The target is a bacterial helix-turn-helix transcriptional regulator, or possibly one domain of it.

Target sequence: MVLSYNKLWKMLIDRKLKKKDLQKMTHLSSSVIAKMGRDESVHLDTIVKICIALQCNISDIVELQRKEA

Starting minibinder, 78 residues: MSKEEIIEEARRLKDEAMRRVEESGAPEEEKAEGYRFIEDLERSLLESLPDLDFARISLKVFRELAEMIMEFFEEEYS

Computed backbone of the complex, before any changes:
């Protein structure tokens, strides 16, 4: 089981926002944004801050996917 | 919601999500990954205290994630 952030990136594109804009809106480090770009695990606080900044639900920005070997 | 109510609800959600993962048809390795993920989410939520406003939002997000996890294990491994 993996948590994918592809829906987040699509939402940023739809809103004409860049990853730098998200970083500024949330005060997240570039390291955390890079982890999310690689679909790596991040702290719940990170996800919550993004939902607050984008005024969206978590289901709008993440998806659970089956891990394939 | 009070601090105590947030903690109790988080525990209830964690316990239910853990039970649903355990009852699924998933391989034991996948179940272990699910348990770890749920545990990490609860710990993160509890660490957000005493900021009650942030913790209340975190609880809503945690509840939604727990529901997504339960649905995932039922649909993929049943």
């Amino acid at each position: 089981m993996v948590l994918s952030y592809n829906k987040l990136w699509k939402m940023l594109i739809d809103r004409k926002l860049k990853k730098k804009d998200l970083q500024k809106m949330t005060h997240l480090s570039s390291s955390v944004i890079a982890k999310m770009g690689r679909d790596e695990s991040v702290h719940l606080d990170t996800i919550v801050k993004i939902c607050i900044a984008l005024q969206c639900n978590i289901s709008d920005i993440v998806e659970l996917q089956r891990k394939e070997a | 919601m009070s601090k105590e109510e947030i903690i109790e609800e988080a525990r209830r959600l964690k316990d239910e999500a853990m039970r649903r993962v355990e009852e699924s048809g998933a391989p034991e390795e996948e179940k272990a990954e699910g348990y770890r993920f749920i545990e990490d989410l609860e710990r993160s939520l509890l660490e957000s205290l005493p900021d009650l406003d942030f913790a209340r939002i975190s609880l809503k997000v945690f509840r939604e994630l727990a529901e997504m996890i339960m649905e995932f294990f039922e649909e993929e491994y049943s």

The site ran from a helical patch around target L44, V48, I52 and I58 to a strand-and-loop region around M1, L64 and R66. The binder covered it with helices 2 and 3. All structures and outcomes here came from computation, with nothing measured in an assay. Each design was compared with its parent, the best design up to that point.

## Design 1

F54I with E64K greatly worsened predicted binding. Binder F54, on helix 3, had lain against target D45, V48, K49 and I52, whereas isoleucine made no lasting contact. Binder K64 still touched target I58, but binder K60 lost its hydrogen bond to target N57. The missing ring probably mattered, although the charge reversal may have contributed.

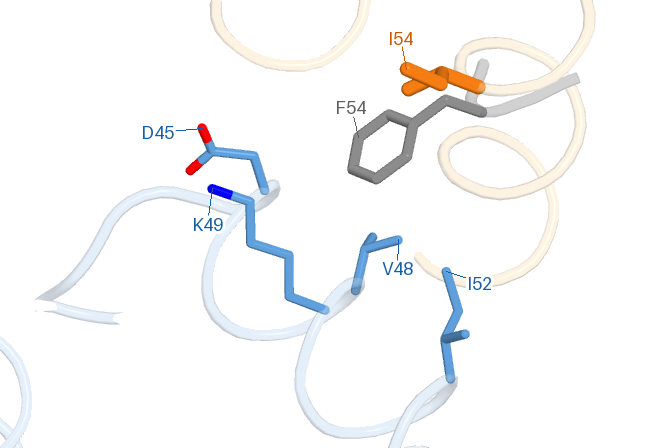
F54I is shown with the old side chain in gray, the new one in orange, and target D45, V48, K49 and I52 in blue. Here and below, any dashes link polar atoms that lie close in one sampled model; the discussion ignores those that don't recur across predictions.

## Design 2

Swapping in E47N and S58R left a much weaker predicted binder. On helix 2, the shorter N47 lost the hydrogen bond to target H43. Binder S58 had only grazed target L44 and V48, and arginine formed a salt bridge with target D45. However, binder F54 lost contact with target D45 and K49, and binder L41 with target L44, suggesting that the bridge came at the expense of packing.

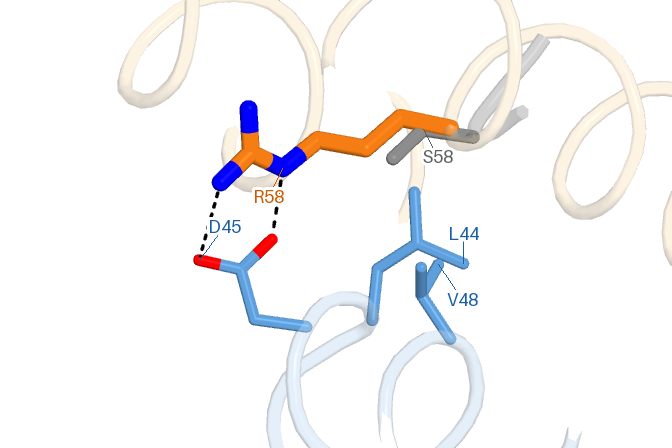
S58R is shown beside target L44, D45 and V48.

## Design 3

Modeling suggested that, with E30D and S58R, the binder lost much of its affinity. Aspartate, one carbon shorter than glutamate, gave up the hydrogen bond to the backbone of target M1. Binder R58 again paired with target D45, and binder L41 and F54 again lost packing, though new contacts appeared elsewhere.

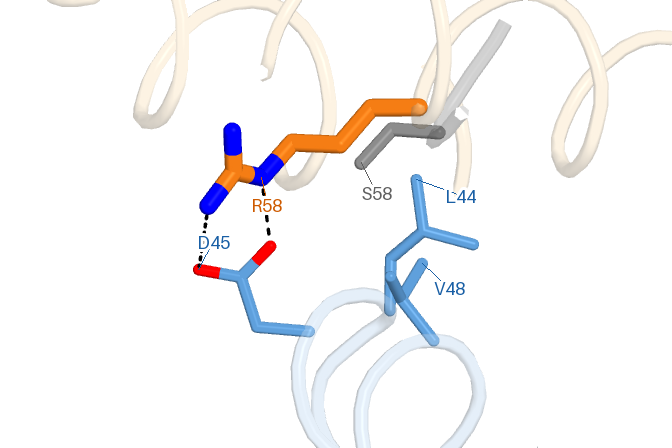
S58R appears with target L44, D45 and V48.

## Design 4

E47Q with S58I was strongly unfavorable for predicted binding. The new isoleucine rested on target L44 and V48, but binder F54 lost target I52, and neither binder Q47 nor S44 held a hydrogen bond to target H43. Binder position 58 may have had little room, although every enlargement there came with another edit that removed a hydrogen bond.

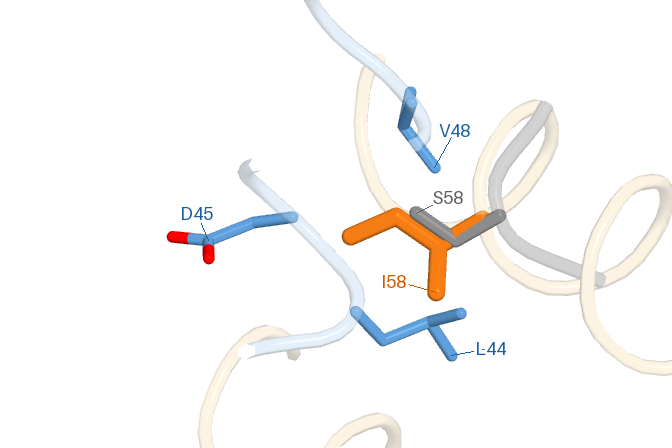
S58I is drawn near target L44, D45 and V48.

## Design 5

Once M68Q and F72L were made, the binder was predicted to grip far more loosely than the parent. On helix 3, Q68 traded methionine's contact with target V62 for packing and a backbone hydrogen bond at target L64. Binder L72 kept target M1 and L64 but no longer reached Q65 and R66. Either added polarity or the lost ring could have been responsible.

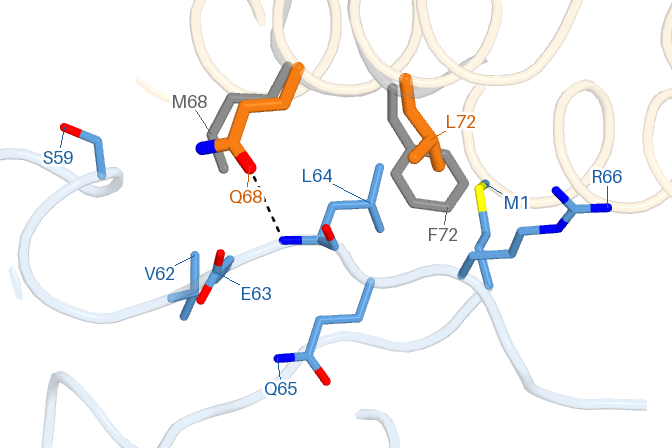
F72L and M68Q are shown with target M1, V62, L64, Q65 and R66.

## Design 6

The I7V and M68I variant showed much poorer computed binding. Binder position 7, on helix 1, made no stable target contact before or after. Binder I68 touched target S59 and L64 in place of V62. Branched isoleucine may have fitted less well than flexible methionine, though I7V could have affected the binder's own fold.

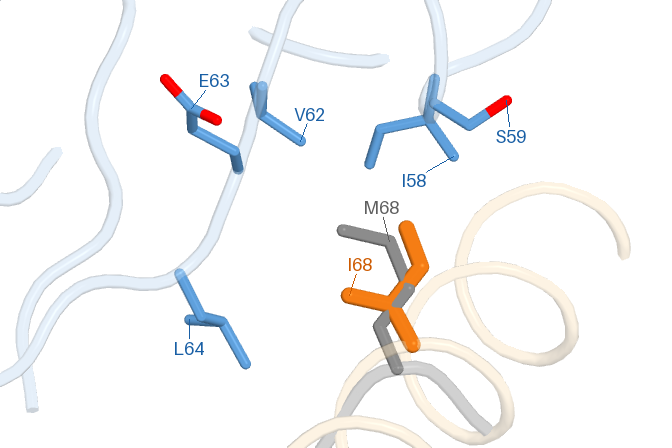
M68I appears beside target S59, V62 and L64.

## Design 7

F54Y with V61L worsened predicted binding. Tyrosine hydrogen-bonded to target D45 and kept target V48 and I52, but lost K49. Binder L61 added target C51 to its contacts with V48 and I58, while neighboring binder I57 lost target V48. The two larger side chains may have crowded this patch.

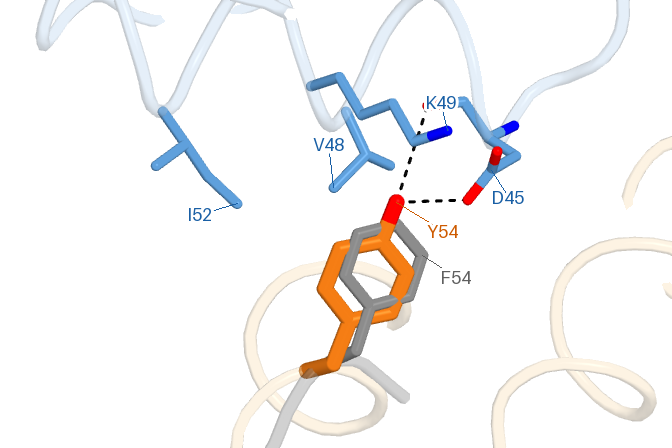
F54Y is drawn with target D45, V48, K49 and I52.

## Design 8

Introducing E33A and M68I left a far weaker predicted binder. Alanine removed a salt bridge from helix 2 to target K67, and binder I68 again exchanged target V62 for S59 and L64. A second large loss with a different companion edit pointed toward M68I, without isolating it.

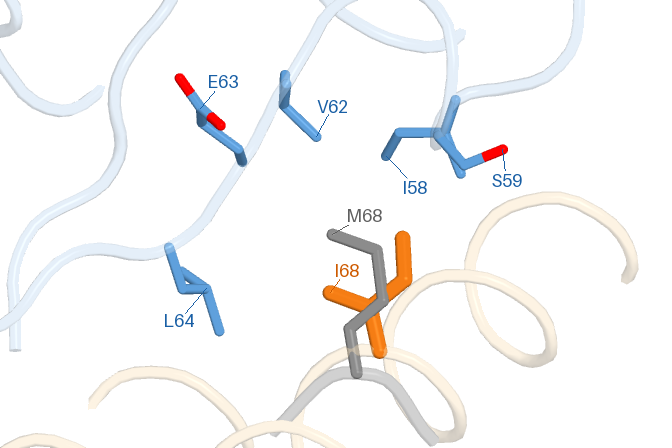
M68I is shown among target S59, V62 and L64.

## Design 9

With F37A and L41V, modeling suggested that the binder lost affinity. On helix 2, F37 had leaned on target M1, which alanine scarcely reached. Binder V41 kept the contact with target L44. Both edits reduced nonpolar surface, plausibly leaving the interface less well filled.

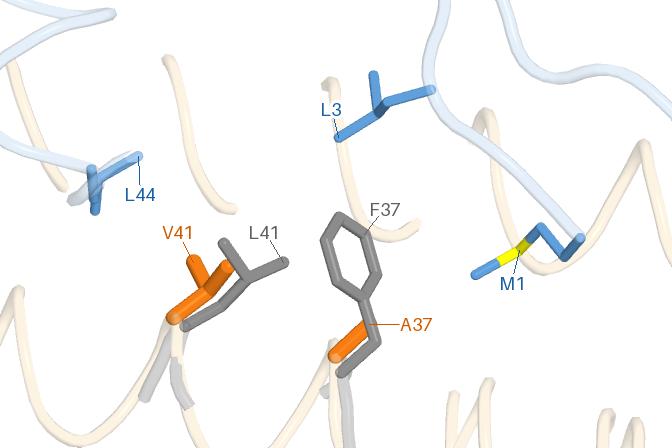
F37A and L41V appear with target M1, L3 and L44.

## Design 10

F37M with Y77F was roughly neutral for predicted binding. Binder M37 kept target M1 and added L64, suggesting that a long nonpolar chain could replace the ring. Binder F77 still lay against target R66 without the hydroxyl. Binder K60 lost its hydrogen bond to target N57, and the parent was retained.

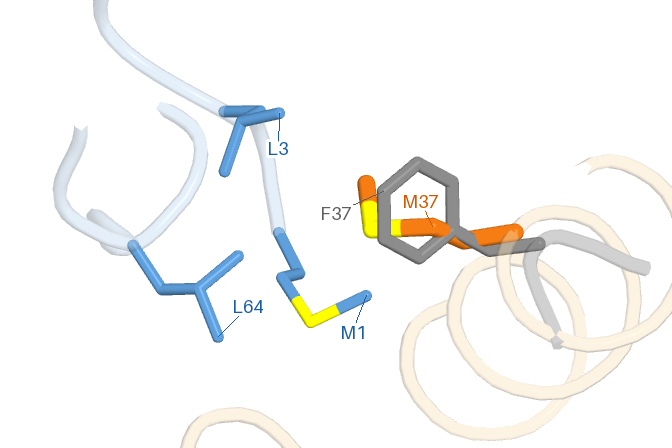
F37M is drawn beside target M1, L3 and L64.

## Design 11

Once E33A and G34A were made, the binder was expected to grip about as tightly as the parent. Binder position 34 only brushed target M1 either way. The salt bridge from binder E33 to target K67 disappeared, so it seemed dispensable, as exposed ion pairs often are. This design was not carried forward.

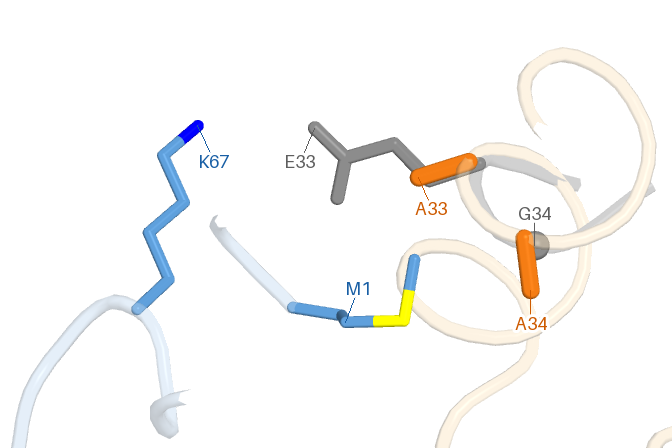
E33A and G34A are shown with target M1 and K67.

## Design 12

The F72Y and Y77F variant showed essentially unchanged predicted binding. Binder Y72 preserved the contacts with target M1, L64, Q65 and R66, and binder F77 stayed on target R66. The rings apparently mattered more than their hydroxyls. Binder E30 lost its hydrogen bond to target M1, and the starting design remained the parent.

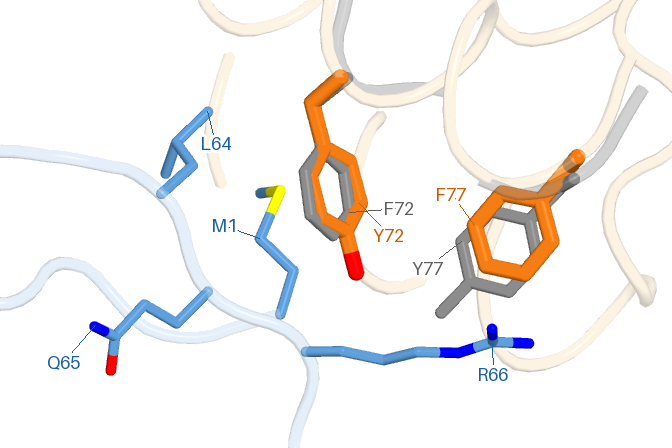
F72Y and Y77F appear beside target M1, L64, Q65 and R66.

## Design 13

S44L with V61M sharply worsened predicted binding. Binder S44 had hydrogen-bonded to target H43, and binder V61 had nestled against target V48 and I58. The edited binder could not be placed reliably, so lost polarity and crowding remained only guesses at the cause.

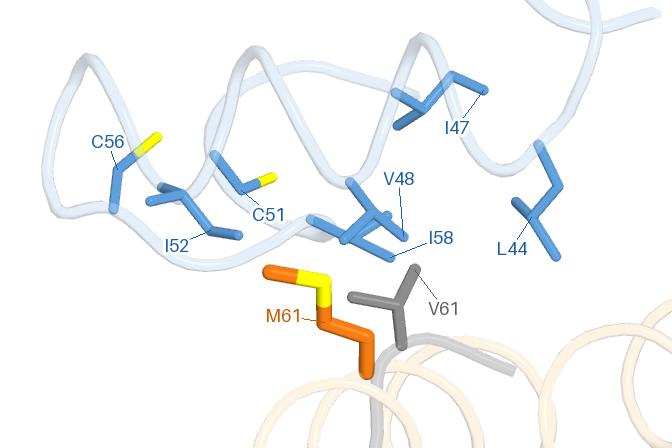
V61M is shown with target V48, C51, I52 and I58.

## Design 14

Swapping in F54R and I57L gave a much weaker binder in the model. Arginine formed a salt bridge with target D45 but abandoned V48, K49 and I52. Binder L57 kept target V48 and lost I52. A charge pair seemed a poor exchange for covering this largely nonpolar surface.

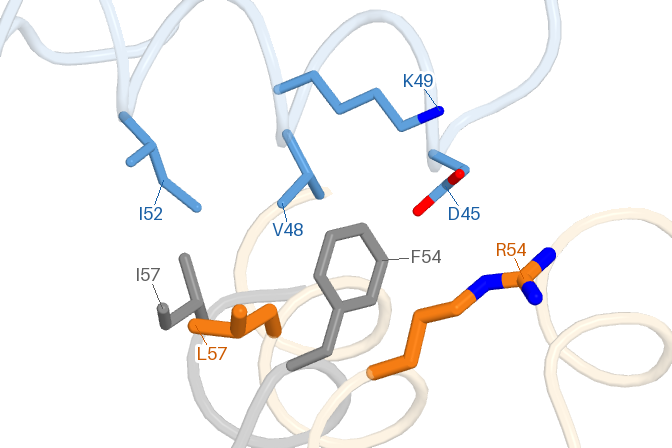
F54R and I57L are drawn with target D45, V48, K49 and I52.

## Design 15

Modeling suggested that, with E33A and E75R, the binder gained affinity. Binder A33 gave up the salt bridge to target K67, while R75 on helix 3 just grazed target L64, where glutamate had made no lasting contact. These contacts did not explain the gain. Both edits made the binder less negative, which may have helped, and both were carried into the new parent.

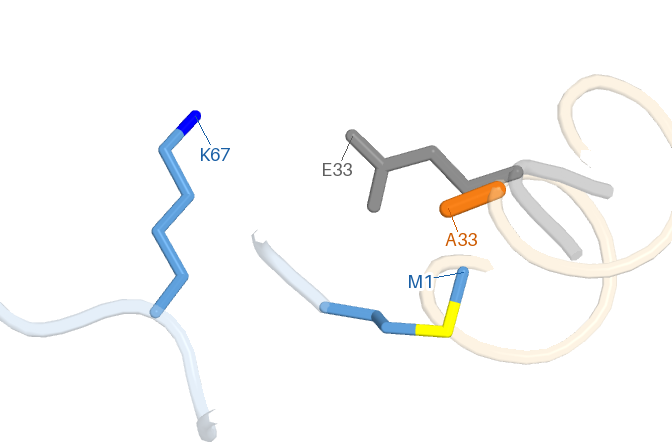
E33A appears near target M1 and K67.

## Design 16

S44E with Y77F was favorable for predicted binding. Binder E44 still packed against target H43 and L44, but replaced serine's hydrogen bond to H43 with one to the backbone of L44. That target residue begins a helix, where free backbone NH groups often suit a carboxylate. Binder F77 only skimmed target R66, and binder M68 gained target S59. Y77F had appeared in two neutral designs, making S44E the likelier contributor, though it was never tested alone. Both edits joined the parent.

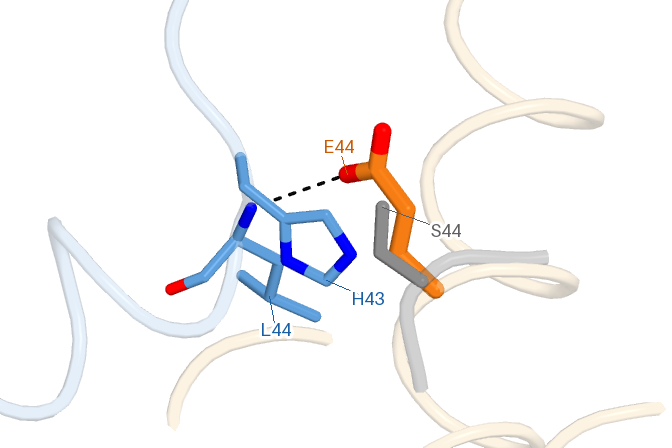
S44E is shown beside target H43 and L44.

## Design 17

Once F54R and F77N were made, the predicted grip was far looser than the new parent's. Binder R54 again exchanged broad packing for a salt bridge with target D45. Binder N77 made no stable target contact, and binder E47 lost its hydrogen bond to target H43. The result fitted a preference for phenylalanine at binder position 54.

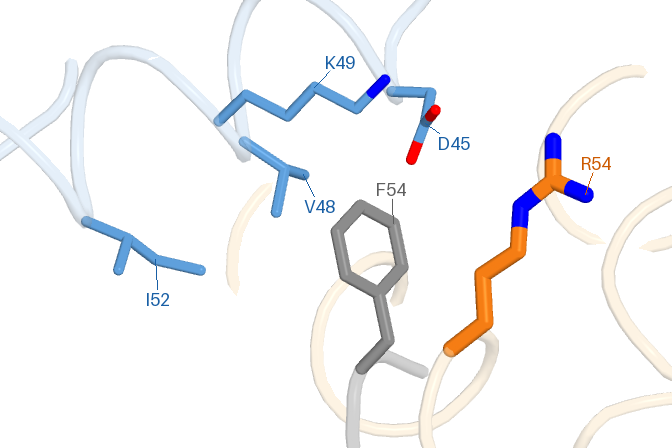
F54R appears with target D45, V48, K49 and I52.

## Design 18

The E30W and M68R variant showed much poorer predicted binding. In the parent, E30 had hydrogen-bonded to the backbone of target M1, and M68 had rested on target S59 and V62. Added bulk or a buried charge might have interfered, but the modeled complex was too uncertain to tell.

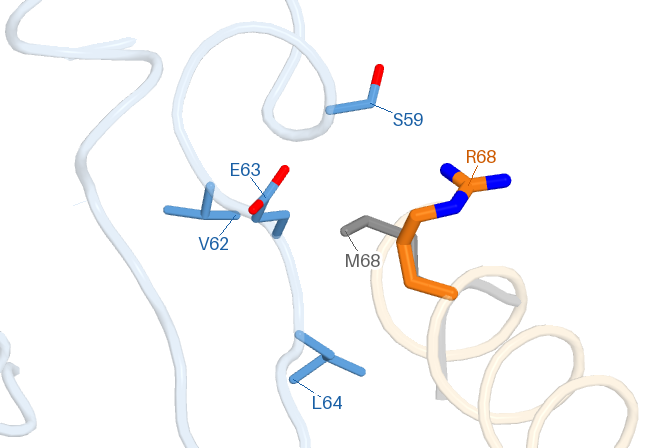
M68R is drawn near target S59, V62, E63 and L64.

## What the predictions favored

The best was design 16, which carried E33A, S44E, E75R and Y77F. It had a confidently modeled interface and was predicted to bind far better than the start.

Final sequence: MSKEEIIEEARRLKDEAMRRVEESGAPEEEKAAGYRFIEDLERELLESLPDLDFARISLKVFRELAEMIMEFFEREFS

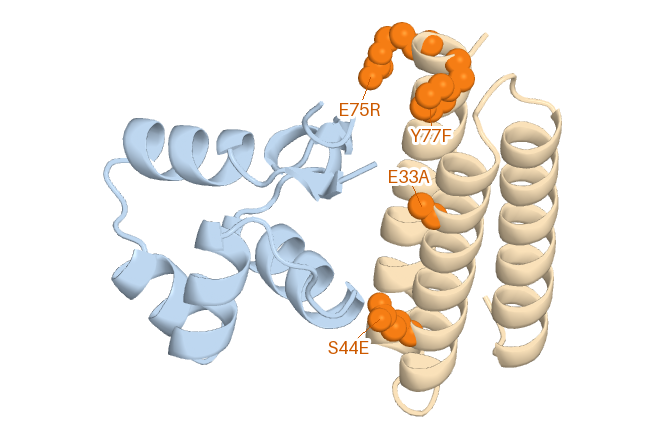
The whole final complex is shown with the target in pale blue, the binder in pale orange, and the side chains changed from the start as orange spheres.

The predictions favored a nonpolar face on binder helix 3. Its F54, I57, V61 and L65 covered the patch formed by target V48, I52 and I58, while its M68, I69, F72 and F73 covered target V62, L64 and M1. Because edits came in pairs, the preferences at single binder positions were inferences: phenylalanine at 54, small residues at 58 and 61, methionine at 68, and an aromatic ring at 72.

On binder helix 2, the predictions favored a large nonpolar residue at 37, leucine at 41, and glutamates at 44 and 47 to hydrogen-bond with target L44 and H43. Alanine at binder position 33 was favored together with arginine at 75. The changes to avoid, by these predictions, were shrinking the nonpolar anchors, crowding their neighbors, and giving up packing for a salt bridge to target D45.